# Side-chain changes in a minibinder against an IS200/IS605 family transposase

The target is a bacterial IS200/IS605 family transposase.

Target sequence: MSSHVFHEIYLHLNWHTKDNSPLITPRLEPAIHGFLRDRCRQTKGVYFHGIGGTENHVHLAINIEPHVTISDLIGELKGACSHEINQQQRMKALEWQRGYGVVSFGTKQLPWVQEYIANQKQHHAAGRVFDRLERTEFDEEEKAG

Starting binder sequence: QLTERERRIERAFREFQEKQKELKDEFEKKVEKTDDEEEKFEAMDELLEQLEKLFNEYQRKIR

Structure prediction before any mutation:
């Protein structure tokens, strides 16, 4: 595997809560975002660059090595996150919708992607969103969480 | 030295990188030709669509 090519796979990922329910409350958000960040940092071949979102969806910026399968990664992240949060809350507090969005970008675009996801609530409140970074599609290869 | 799976992933990744560069170069040319913010937005939307399709093709090749 050539090492000089790994740094060019930067991804913006997004996914939603079940039925767009506002399950990511201000109280839960730090735990949800923190879990996802930490799990990315613990996953070989995955490099965390930012997380954000609103009450009903998540945006994640990462860099990956070429052999990482995104459908597997997202399924694992979603499943592990909801399991941990629900265990801590002793109830079904978090449930994800099947499907996700993925868009690749280059190193030069990372700062503006990081800004976009860090200020998600402001962008949505002002109607300044990119449809392609907000849409999701069903992927049959995604593991059920 | 490399396994067949690793060679397949490397070929798929090189193709992905080459096409990604082409799409970004085309985008930069479009943006340089205009001061119209609507045209810049449309060019970005087109690029994002193309990159999404390209990455999905790449993912299918490495599965």
């Amino acid at each position: 595997m050539s090492s000089h090519v790994f740094h060019e796979i930067y991804l913006h990922l997004n996914w939603h809560t079940k039925d767009n329910s506002p399950l990511i409350t201000p109280r839960l958000e730090p735990a949800i975002h923190g879990f996802l960040r930490d799990r990315c940092r613990q996953t070989k071949g995955v490099y965390f660059h930012g997380i954000g979102g609103t009450e009903n969806h998540v945006h994640l910026a990462i860099n990956i090595e070429p052999h990482v399968t995104i459908s597997d990664l997202i399924g694992e992240l979603k499943g592990a996150c909801s399991h941990e949060i629900n265990q801590q809350q002793r109830m079904k507090a978090l449930e994800w919708q099947r499907g996700y969005g993925v868009v690749s970008f280059g190193t030069k675009q990372l700062p503006w992607v990081q800004e976009y996801i860090a200020n998600q609530k402001q962008h949505h409140a002002a109607g300044r969103v990119f449809d392609r970074l907000e849409r999701t599609e069903f992927d049959e290869e995604e593991k059920a969480g | 030295q490399l396994t067949e799976r690793e060679r397949r992933i490397e070929r798929a990744f090189r193709e992905f990188q080459e096409k990604q560069k082409e799409l970004k170069d085309e985008f930069e040319k479009k943006v340089e030709k205009t001061d119209d913010e609507e045209e810049k937005f449309e060019a970005m939307d087109e690029l994002l669509e193309q990159l999404e399709k390209l990455f999905n093709e790449y993912q299918r090749k490495i599965r």

Every complex described here is a computed model, and every binding outcome is a prediction rather than a measurement.

## The binder's helices and the target surface around Ile9 and Pro66

The first round swaps tyrosine 58 to isoleucine in the binder's second helix, and is predicted to be very harmful. The tyrosine rests against the target's Ile9 and Pro66 and hydrogen bonds to the Pro66 backbone. With isoleucine, which cannot make that bond, the binder has no reliable placement. The starting design remains the incumbent, the best design so far.

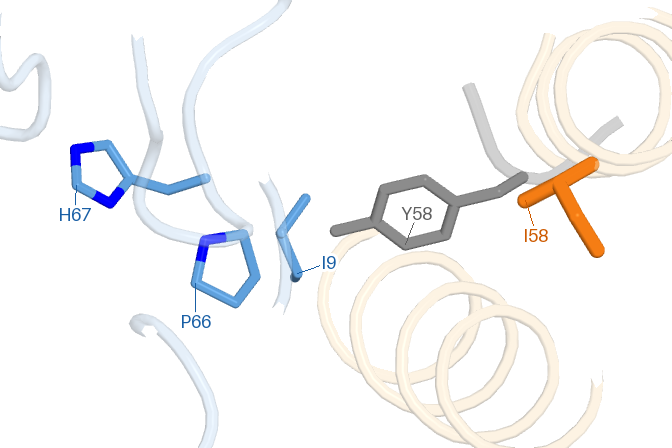
Binder tyrosine 58 (gray) to isoleucine (orange), with target Ile9, Pro66 and His67 in blue. Here and below, any dashes link polar atoms that lie close in one sampled model; the discussion ignores those that don't recur across predictions.

Changing leucine 51 to isoleucine, phenylalanine 55 to histidine and arginine 63 to leucine is also predicted to do great harm. Binder Leu51 only grazes target Ser104, and the terminal Arg63 pairs with target Asp139, whereas Phe55 sits among the target's Ile9, Leu11, Ile64, Ile70, Val102 and Ser104. The variant yields no trustworthy complex. A polar histidine in this largely hydrophobic pocket is a likely cause, though it is not tested alone.

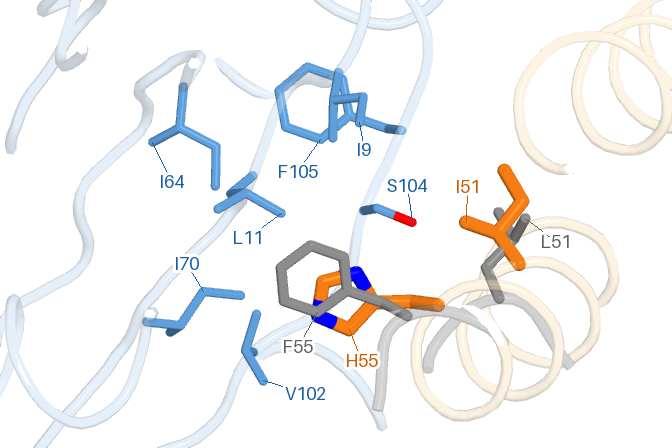
Binder phenylalanine 55 to histidine and leucine 51 to isoleucine, with target residues including Leu11, Ile70 and Ser104.

The next round combines phenylalanine 16 to glutamine, glutamine 20 to histidine and aspartate 45 to tryptophan, and is predicted to be strongly harmful. Phe16 and Gln20, on the binder's first helix, lightly touch the target around Ser104, while Asp45 on the second forms a salt bridge with target Arg132. The variant's placement is uncertain, and the blame cannot be apportioned.

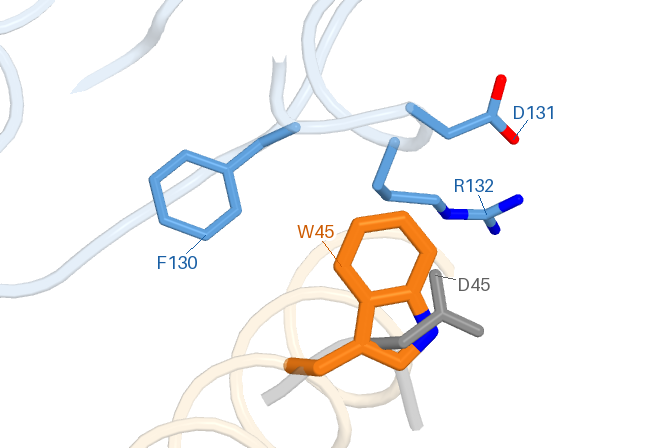
Binder aspartate 45 to tryptophan, beside target Phe130, Asp131 and Arg132.

Swapping leucine 48 to lysine and glutamate 52 to methionine is predicted to be harmful. Midway along the second helix, binder Leu48 lies against target Val103, Phe130, Arg132 and Leu133, and Glu52 sits near the like charge of target Glu137. No dependable complex emerges. Any relief of that repulsion may be outweighed by placing a positive lysine among hydrophobic groups and beside an arginine.

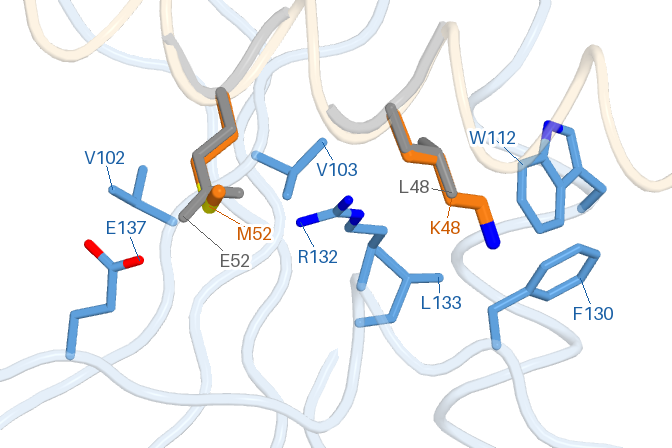
Binder leucine 48 to lysine and glutamate 52 to methionine, overlaid on the earlier pose near target Val103, Phe130, Arg132 and Glu137.

Harm is likewise predicted for phenylalanine 13 to lysine. This ring on the binder's first helix covers the target's Ile9 and Pro66, and with lysine the binder finds no clear position. A charged side chain probably makes a poor partner for that nonpolar surface.

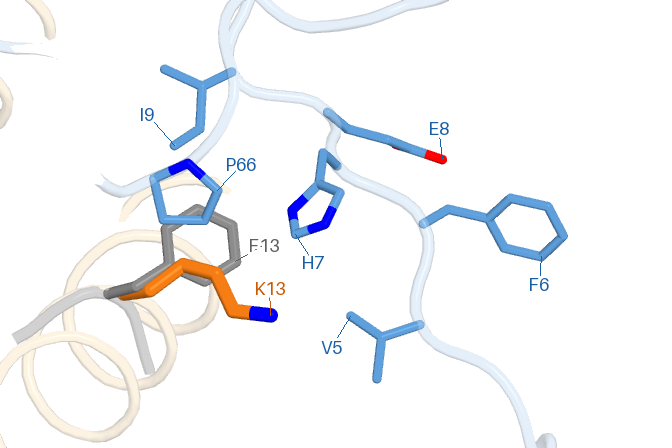
Binder phenylalanine 13 to lysine, with target residues including Phe6, Ile9 and Pro66.

Together, glutamate 6 to serine and tyrosine 58 to leucine are predicted to be harmful. Binder Glu6 has no persistent contact with the target, so suspicion falls on position 58. Leucine, like isoleucine, lacks both a ring and a hydrogen bond donor for the backbone of target Pro66, and the modelled complex is again unreliable.

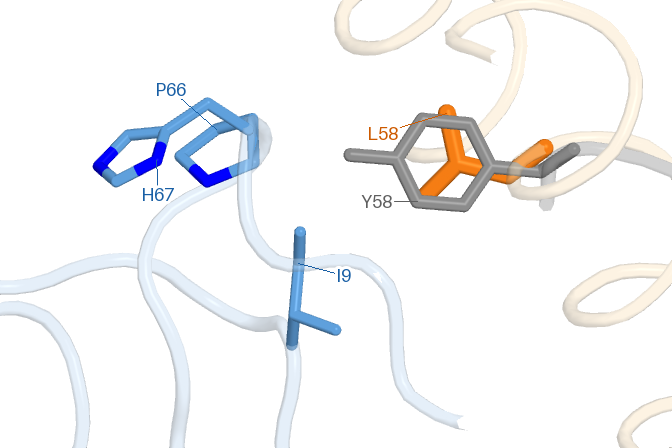
Binder tyrosine 58 to leucine, beside target Ile9, Pro66 and His67.

## Target Arg132 and the binder's aromatic side chains

The swap of glutamate 49 to glutamine is predicted to be harmless, but offers no gain and is not kept. Glutamine still leans on target Arg132 from the second helix, although the salt bridge disappears, as does the one from binder Asp45. These charge pairs appear to be dispensable here.

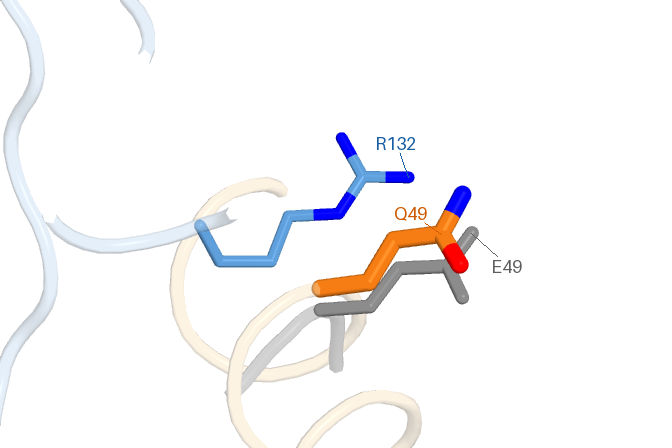
Binder glutamate 49 to glutamine, next to target Arg132.

On its own, phenylalanine 16 to leucine is predicted to be very harmful. The binder's ring only brushes target Ile9 and Ser104, yet the leucine variant cannot be placed with confidence. Such slight contacts do not explain the result, although the ring might help hold the binder's helices together.

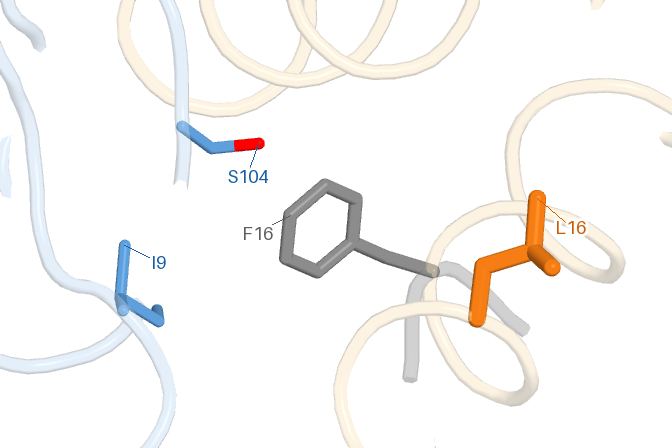
Binder phenylalanine 16 to leucine, overlaid on the earlier pose beside target Ile9 and Ser104.

A round of phenylalanine 55 to tyrosine, tyrosine 58 to tryptophan and arginine 63 to glutamate is predicted to be severely harmful. It adds a hydroxyl at the hydrophobic pocket, enlarges the ring beside target Pro66 and reverses the charge facing target Asp139. No convincing complex results, and any of these changes could be responsible.

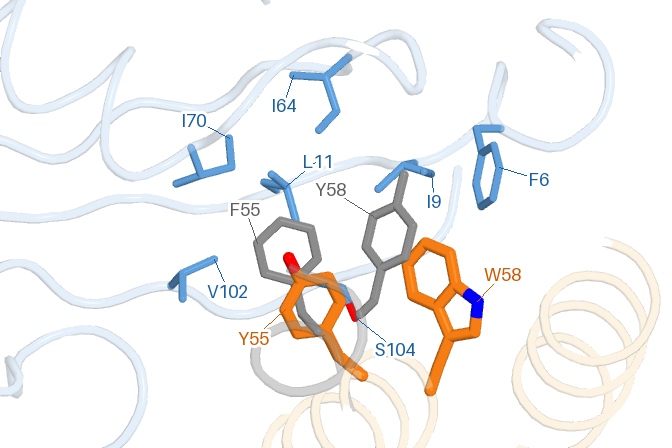
Binder phenylalanine 55 to tyrosine and tyrosine 58 to tryptophan, with target residues including Ile9, Leu11, Ile64 and Ile70.

Pairing phenylalanine 41 to leucine with aspartate 45 to asparagine is predicted to be harmless, and the incumbent stands. Early in the second helix, Leu41 loses the contact that the ring made with target Phe130, and Asn45 only skims target Arg132. Binder Glu52 takes up a salt bridge with that arginine, which may offset the losses.

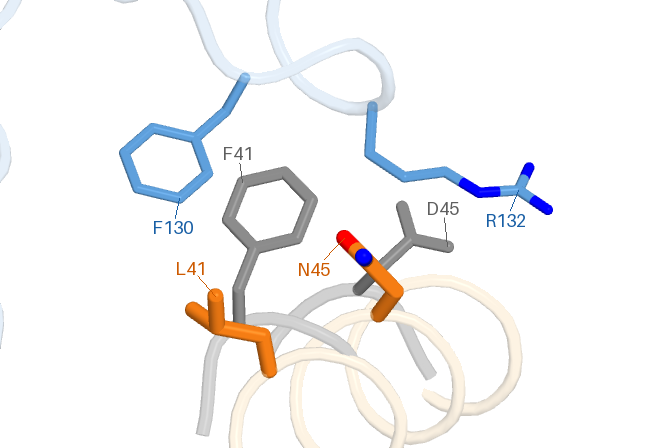
Binder phenylalanine 41 to leucine and aspartate 45 to asparagine, with target Phe130 and Arg132.

For leucine 48 to asparagine, the predicted effect is harmful. Asparagine still meets target Val103 and Arg132 but gives up Phe130 and Leu133, and binder Met44 parts from target Trp112. A new salt bridge from binder Glu52 to target Arg132 does not rescue the design, which suggests that nonpolar coverage matters more at this patch.

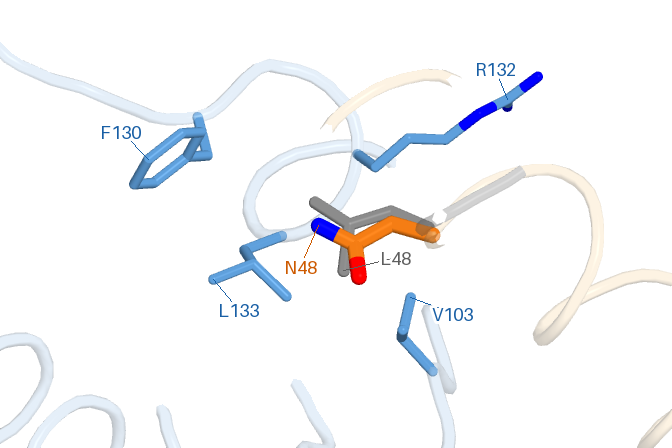
Binder leucine 48 to asparagine, among target Val103, Phe130, Arg132 and Leu133.

## The target's His67 loop and the helix bearing Lys108 and Trp112

Changing the binder's isoleucine 9 to valine and phenylalanine 41 to methionine is predicted to be very helpful, and both swaps enter a new incumbent. Val9 preserves the contacts with target Pro66 and His67, while Met41 reaches target Trp112 as well as Phe130. Binder Arg5 gains hydrogen bonds to the target's His67 backbone and Thr69, and binder Asp45 settles against Phe130. Flexible methionine may fit the aromatic patch better, or the smaller valine may let the first helix approach the loop, but their effects cannot be separated.

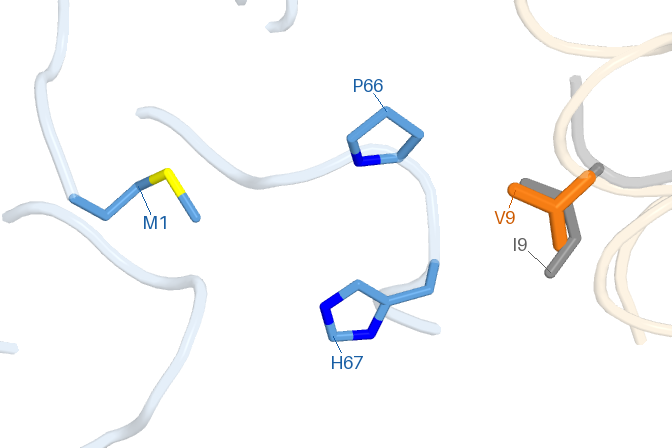
Binder isoleucine 9 to valine, with target Met1, Pro66 and His67.

Shortening glutamate 28 to aspartate is predicted to be helpful, and the swap is carried forward. This first-helix residue keeps its salt bridge with target Lys108 but no longer lies along it, and binder Arg63 loses a salt bridge with target Glu141. The contacts offer no clear reason for the gain.

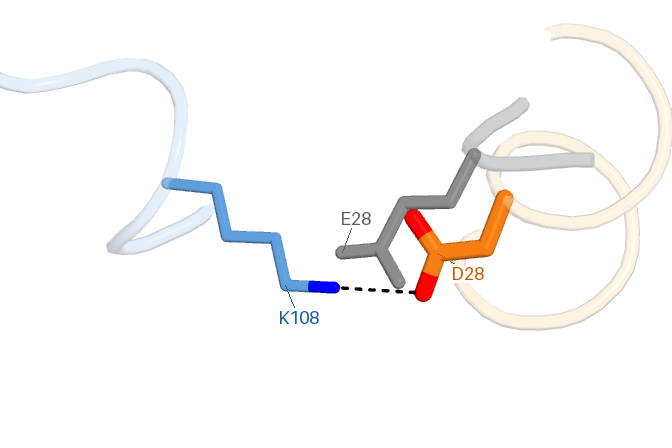
Binder glutamate 28 to aspartate, facing target Lys108.

Great harm is predicted when arginine 5 to lysine accompanies phenylalanine 55 to leucine. Binder Lys5 keeps neither hydrogen bond to the target's His67 loop. Leu55 stays in the pocket but no longer reaches target Ile9 or Ile64. Although charge and hydrophobicity are conserved, the arginine's branched donor group and the ring's bulk may each matter.

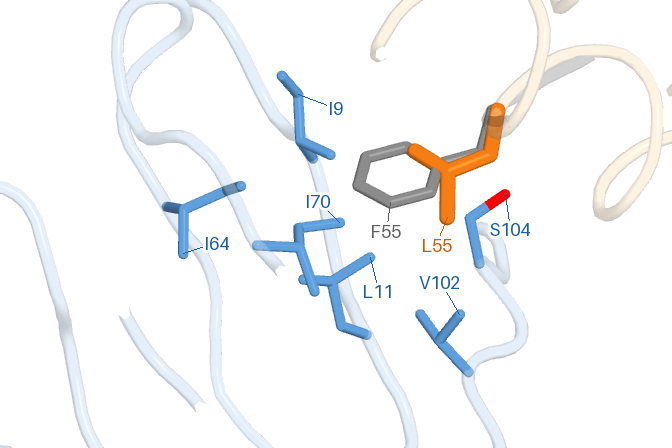
Binder phenylalanine 55 to leucine, among target Ile9, Leu11, Ile64, Ile70, Val102 and Ser104.

Taken alone, methionine 41 to glutamate is predicted to be highly harmful. The contacts with target Trp112 and Phe130 vanish, and binder Leu48 and Leu51 both lose touch with target Phe105. Since leucine at 41 also lacks steady contact yet is tolerated in an earlier design, a charge beside the aromatic patch probably adds a penalty of its own.

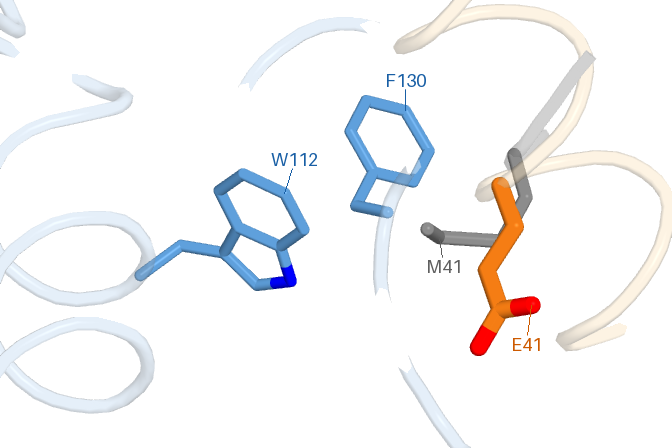
Binder methionine 41 to glutamate, beside target Trp112 and Phe130.

## The target strand from Val102 to Phe105 and its surroundings

The combination of leucine 48 to methionine, glutamate 52 to threonine and tyrosine 58 to histidine is predicted to be helpful, and becomes the incumbent. Binder Met48 retains target Val103, Phe105 and Phe130 and adds Arg132. Thr52 gives up a salt bridge with target Arg132, but removes the like charge near Glu137 and hydrogen bonds to the target's Ser104 backbone. His58 loses the tyrosine's nonpolar contacts while keeping the bond to the backbone of target Pro66. No single swap earns the credit, but a suitably placed donor at 58 would fit every variant tried, since isoleucine and leucine have none and tryptophan holds its donor in a different geometry.

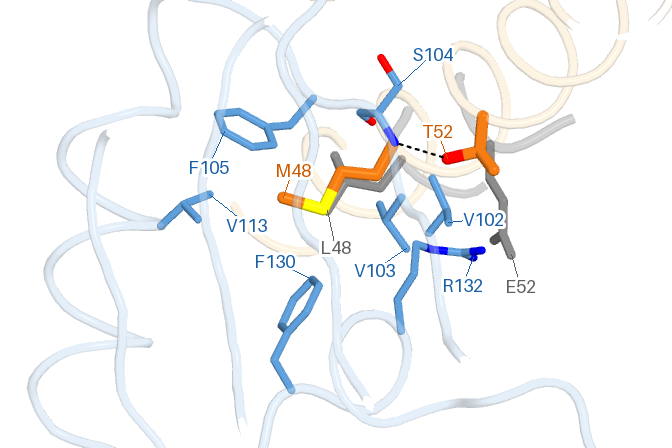
Binder leucine 48 to methionine and glutamate 52 to threonine, with target residues including Val103, Ser104, Phe105 and Arg132.

Swapping methionine 44 to leucine is predicted to be harmless and leaves the incumbent in place. From the second helix, leucine still touches target Gln109 and Trp112 but not Phe130. The recently gained contacts of binder Lys24 with target Thr107 and of binder Phe27 with Gln109 also lapse, so they seem inessential.

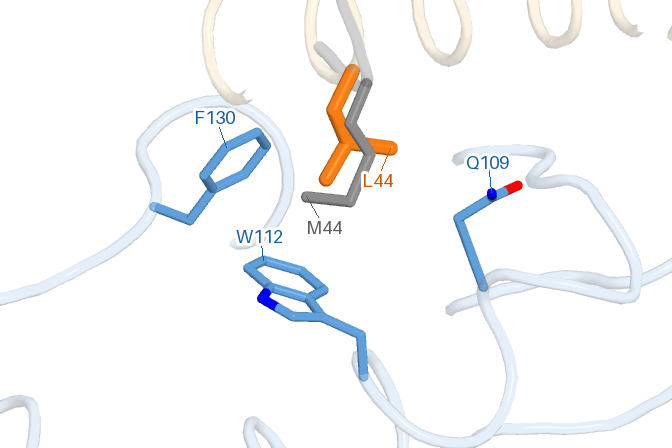
Binder methionine 44 to leucine, with target Gln109, Trp112 and Phe130.

Made together, methionine 48 to glutamine, glutamate 49 to tryptophan and glutamine 59 to phenylalanine are predicted to be very harmful. Binder position 48 again turns polar against a hydrophobic patch, and a bulky ring arrives beside target Arg132. Phenylalanine also cannot reproduce the hydrogen bonds from binder Gln59 to the backbone of target Val68 and Ile70. With no credible placement for the variant, each remains a plausible cause.

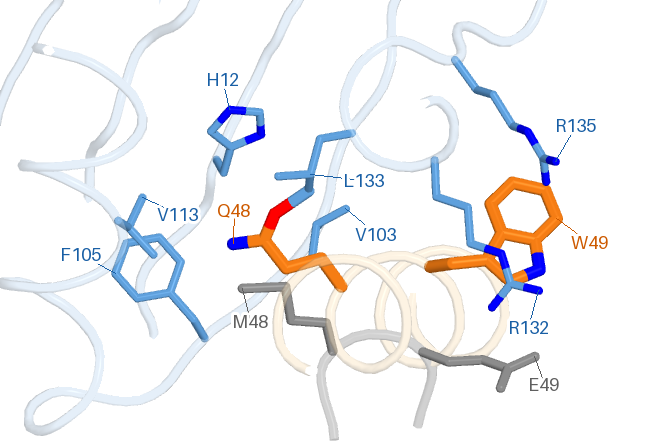
Binder methionine 48 to glutamine and glutamate 49 to tryptophan, with target residues including Val103, Phe105 and Arg132.

A round of glutamine 20 to asparagine and aspartate 28 to glutamate is predicted to be harmless, and neither swap is kept. The shorter Asn20 loses a hydrogen bond to the backbone of target Glu8, while binder Glu28 maintains the salt bridge with target Lys108. Undoing the earlier swap at 28 has no evident cost in this setting, so the preference for aspartate may depend on context.

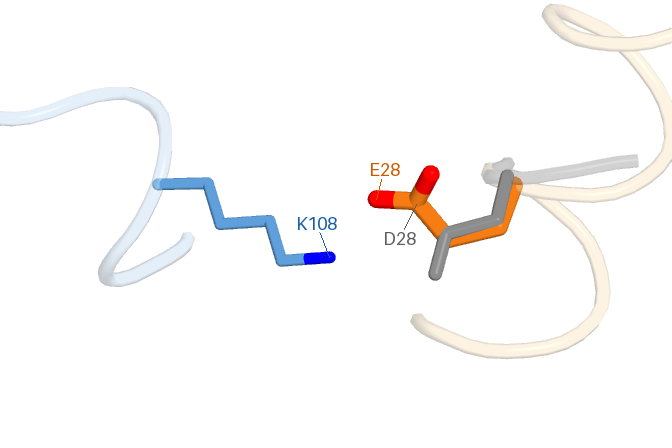
Binder aspartate 28 to glutamate, facing target Lys108.

## The interface as a whole

The best design is predicted to be far better than the starting binder. It carries isoleucine 9 to valine, glutamate 28 to aspartate, phenylalanine 41 to methionine, leucine 48 to methionine, glutamate 52 to threonine and tyrosine 58 to histidine.

Final binder sequence: QLTERERRVERAFREFQEKQKELKDEFDKKVEKTDDEEEKMEAMDELMEQLTKLFNEHQRKIR

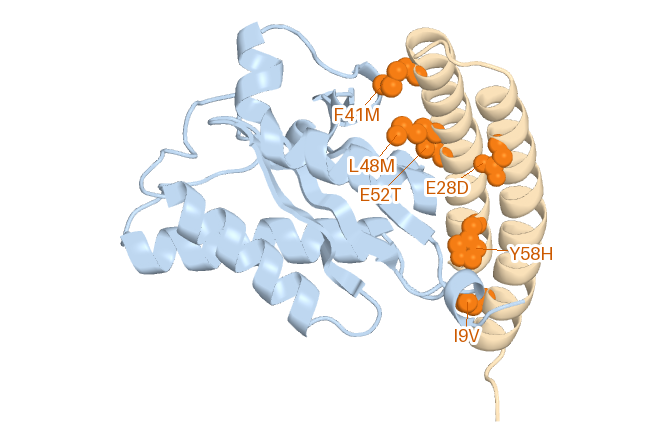
The final complex, with the target in pale blue, the binder in pale orange and the side chains that differ from the start as orange spheres.

The predictions favor a binder whose second helix presents well-fitted nonpolar side chains: phenylalanine at 55 for the pocket around target Leu11 and Ile64, methionine or leucine at 48 against target Val103 and Phe130, and methionine at 41 with methionine or leucine at 44 beside target Trp112. On the first helix, they favor keeping phenylalanine at 13 and 16 near target Ile9.

Around this core, the preferred design hydrogen bonds to the target's backbone through Arg5, Thr52, Gln59 and histidine at 58, where tyrosine makes the same bond, although most of this evidence comes from combined swaps. An acidic residue at 28 complements target Lys108, whereas individual salt bridges to target Arg132 seem expendable. The predictions argue against charged or polar residues at binder positions 13, 41 and 48, against aliphatic replacements for the rings at 16, 55 and 58, and against assuming that another aromatic side chain can stand in for Phe55.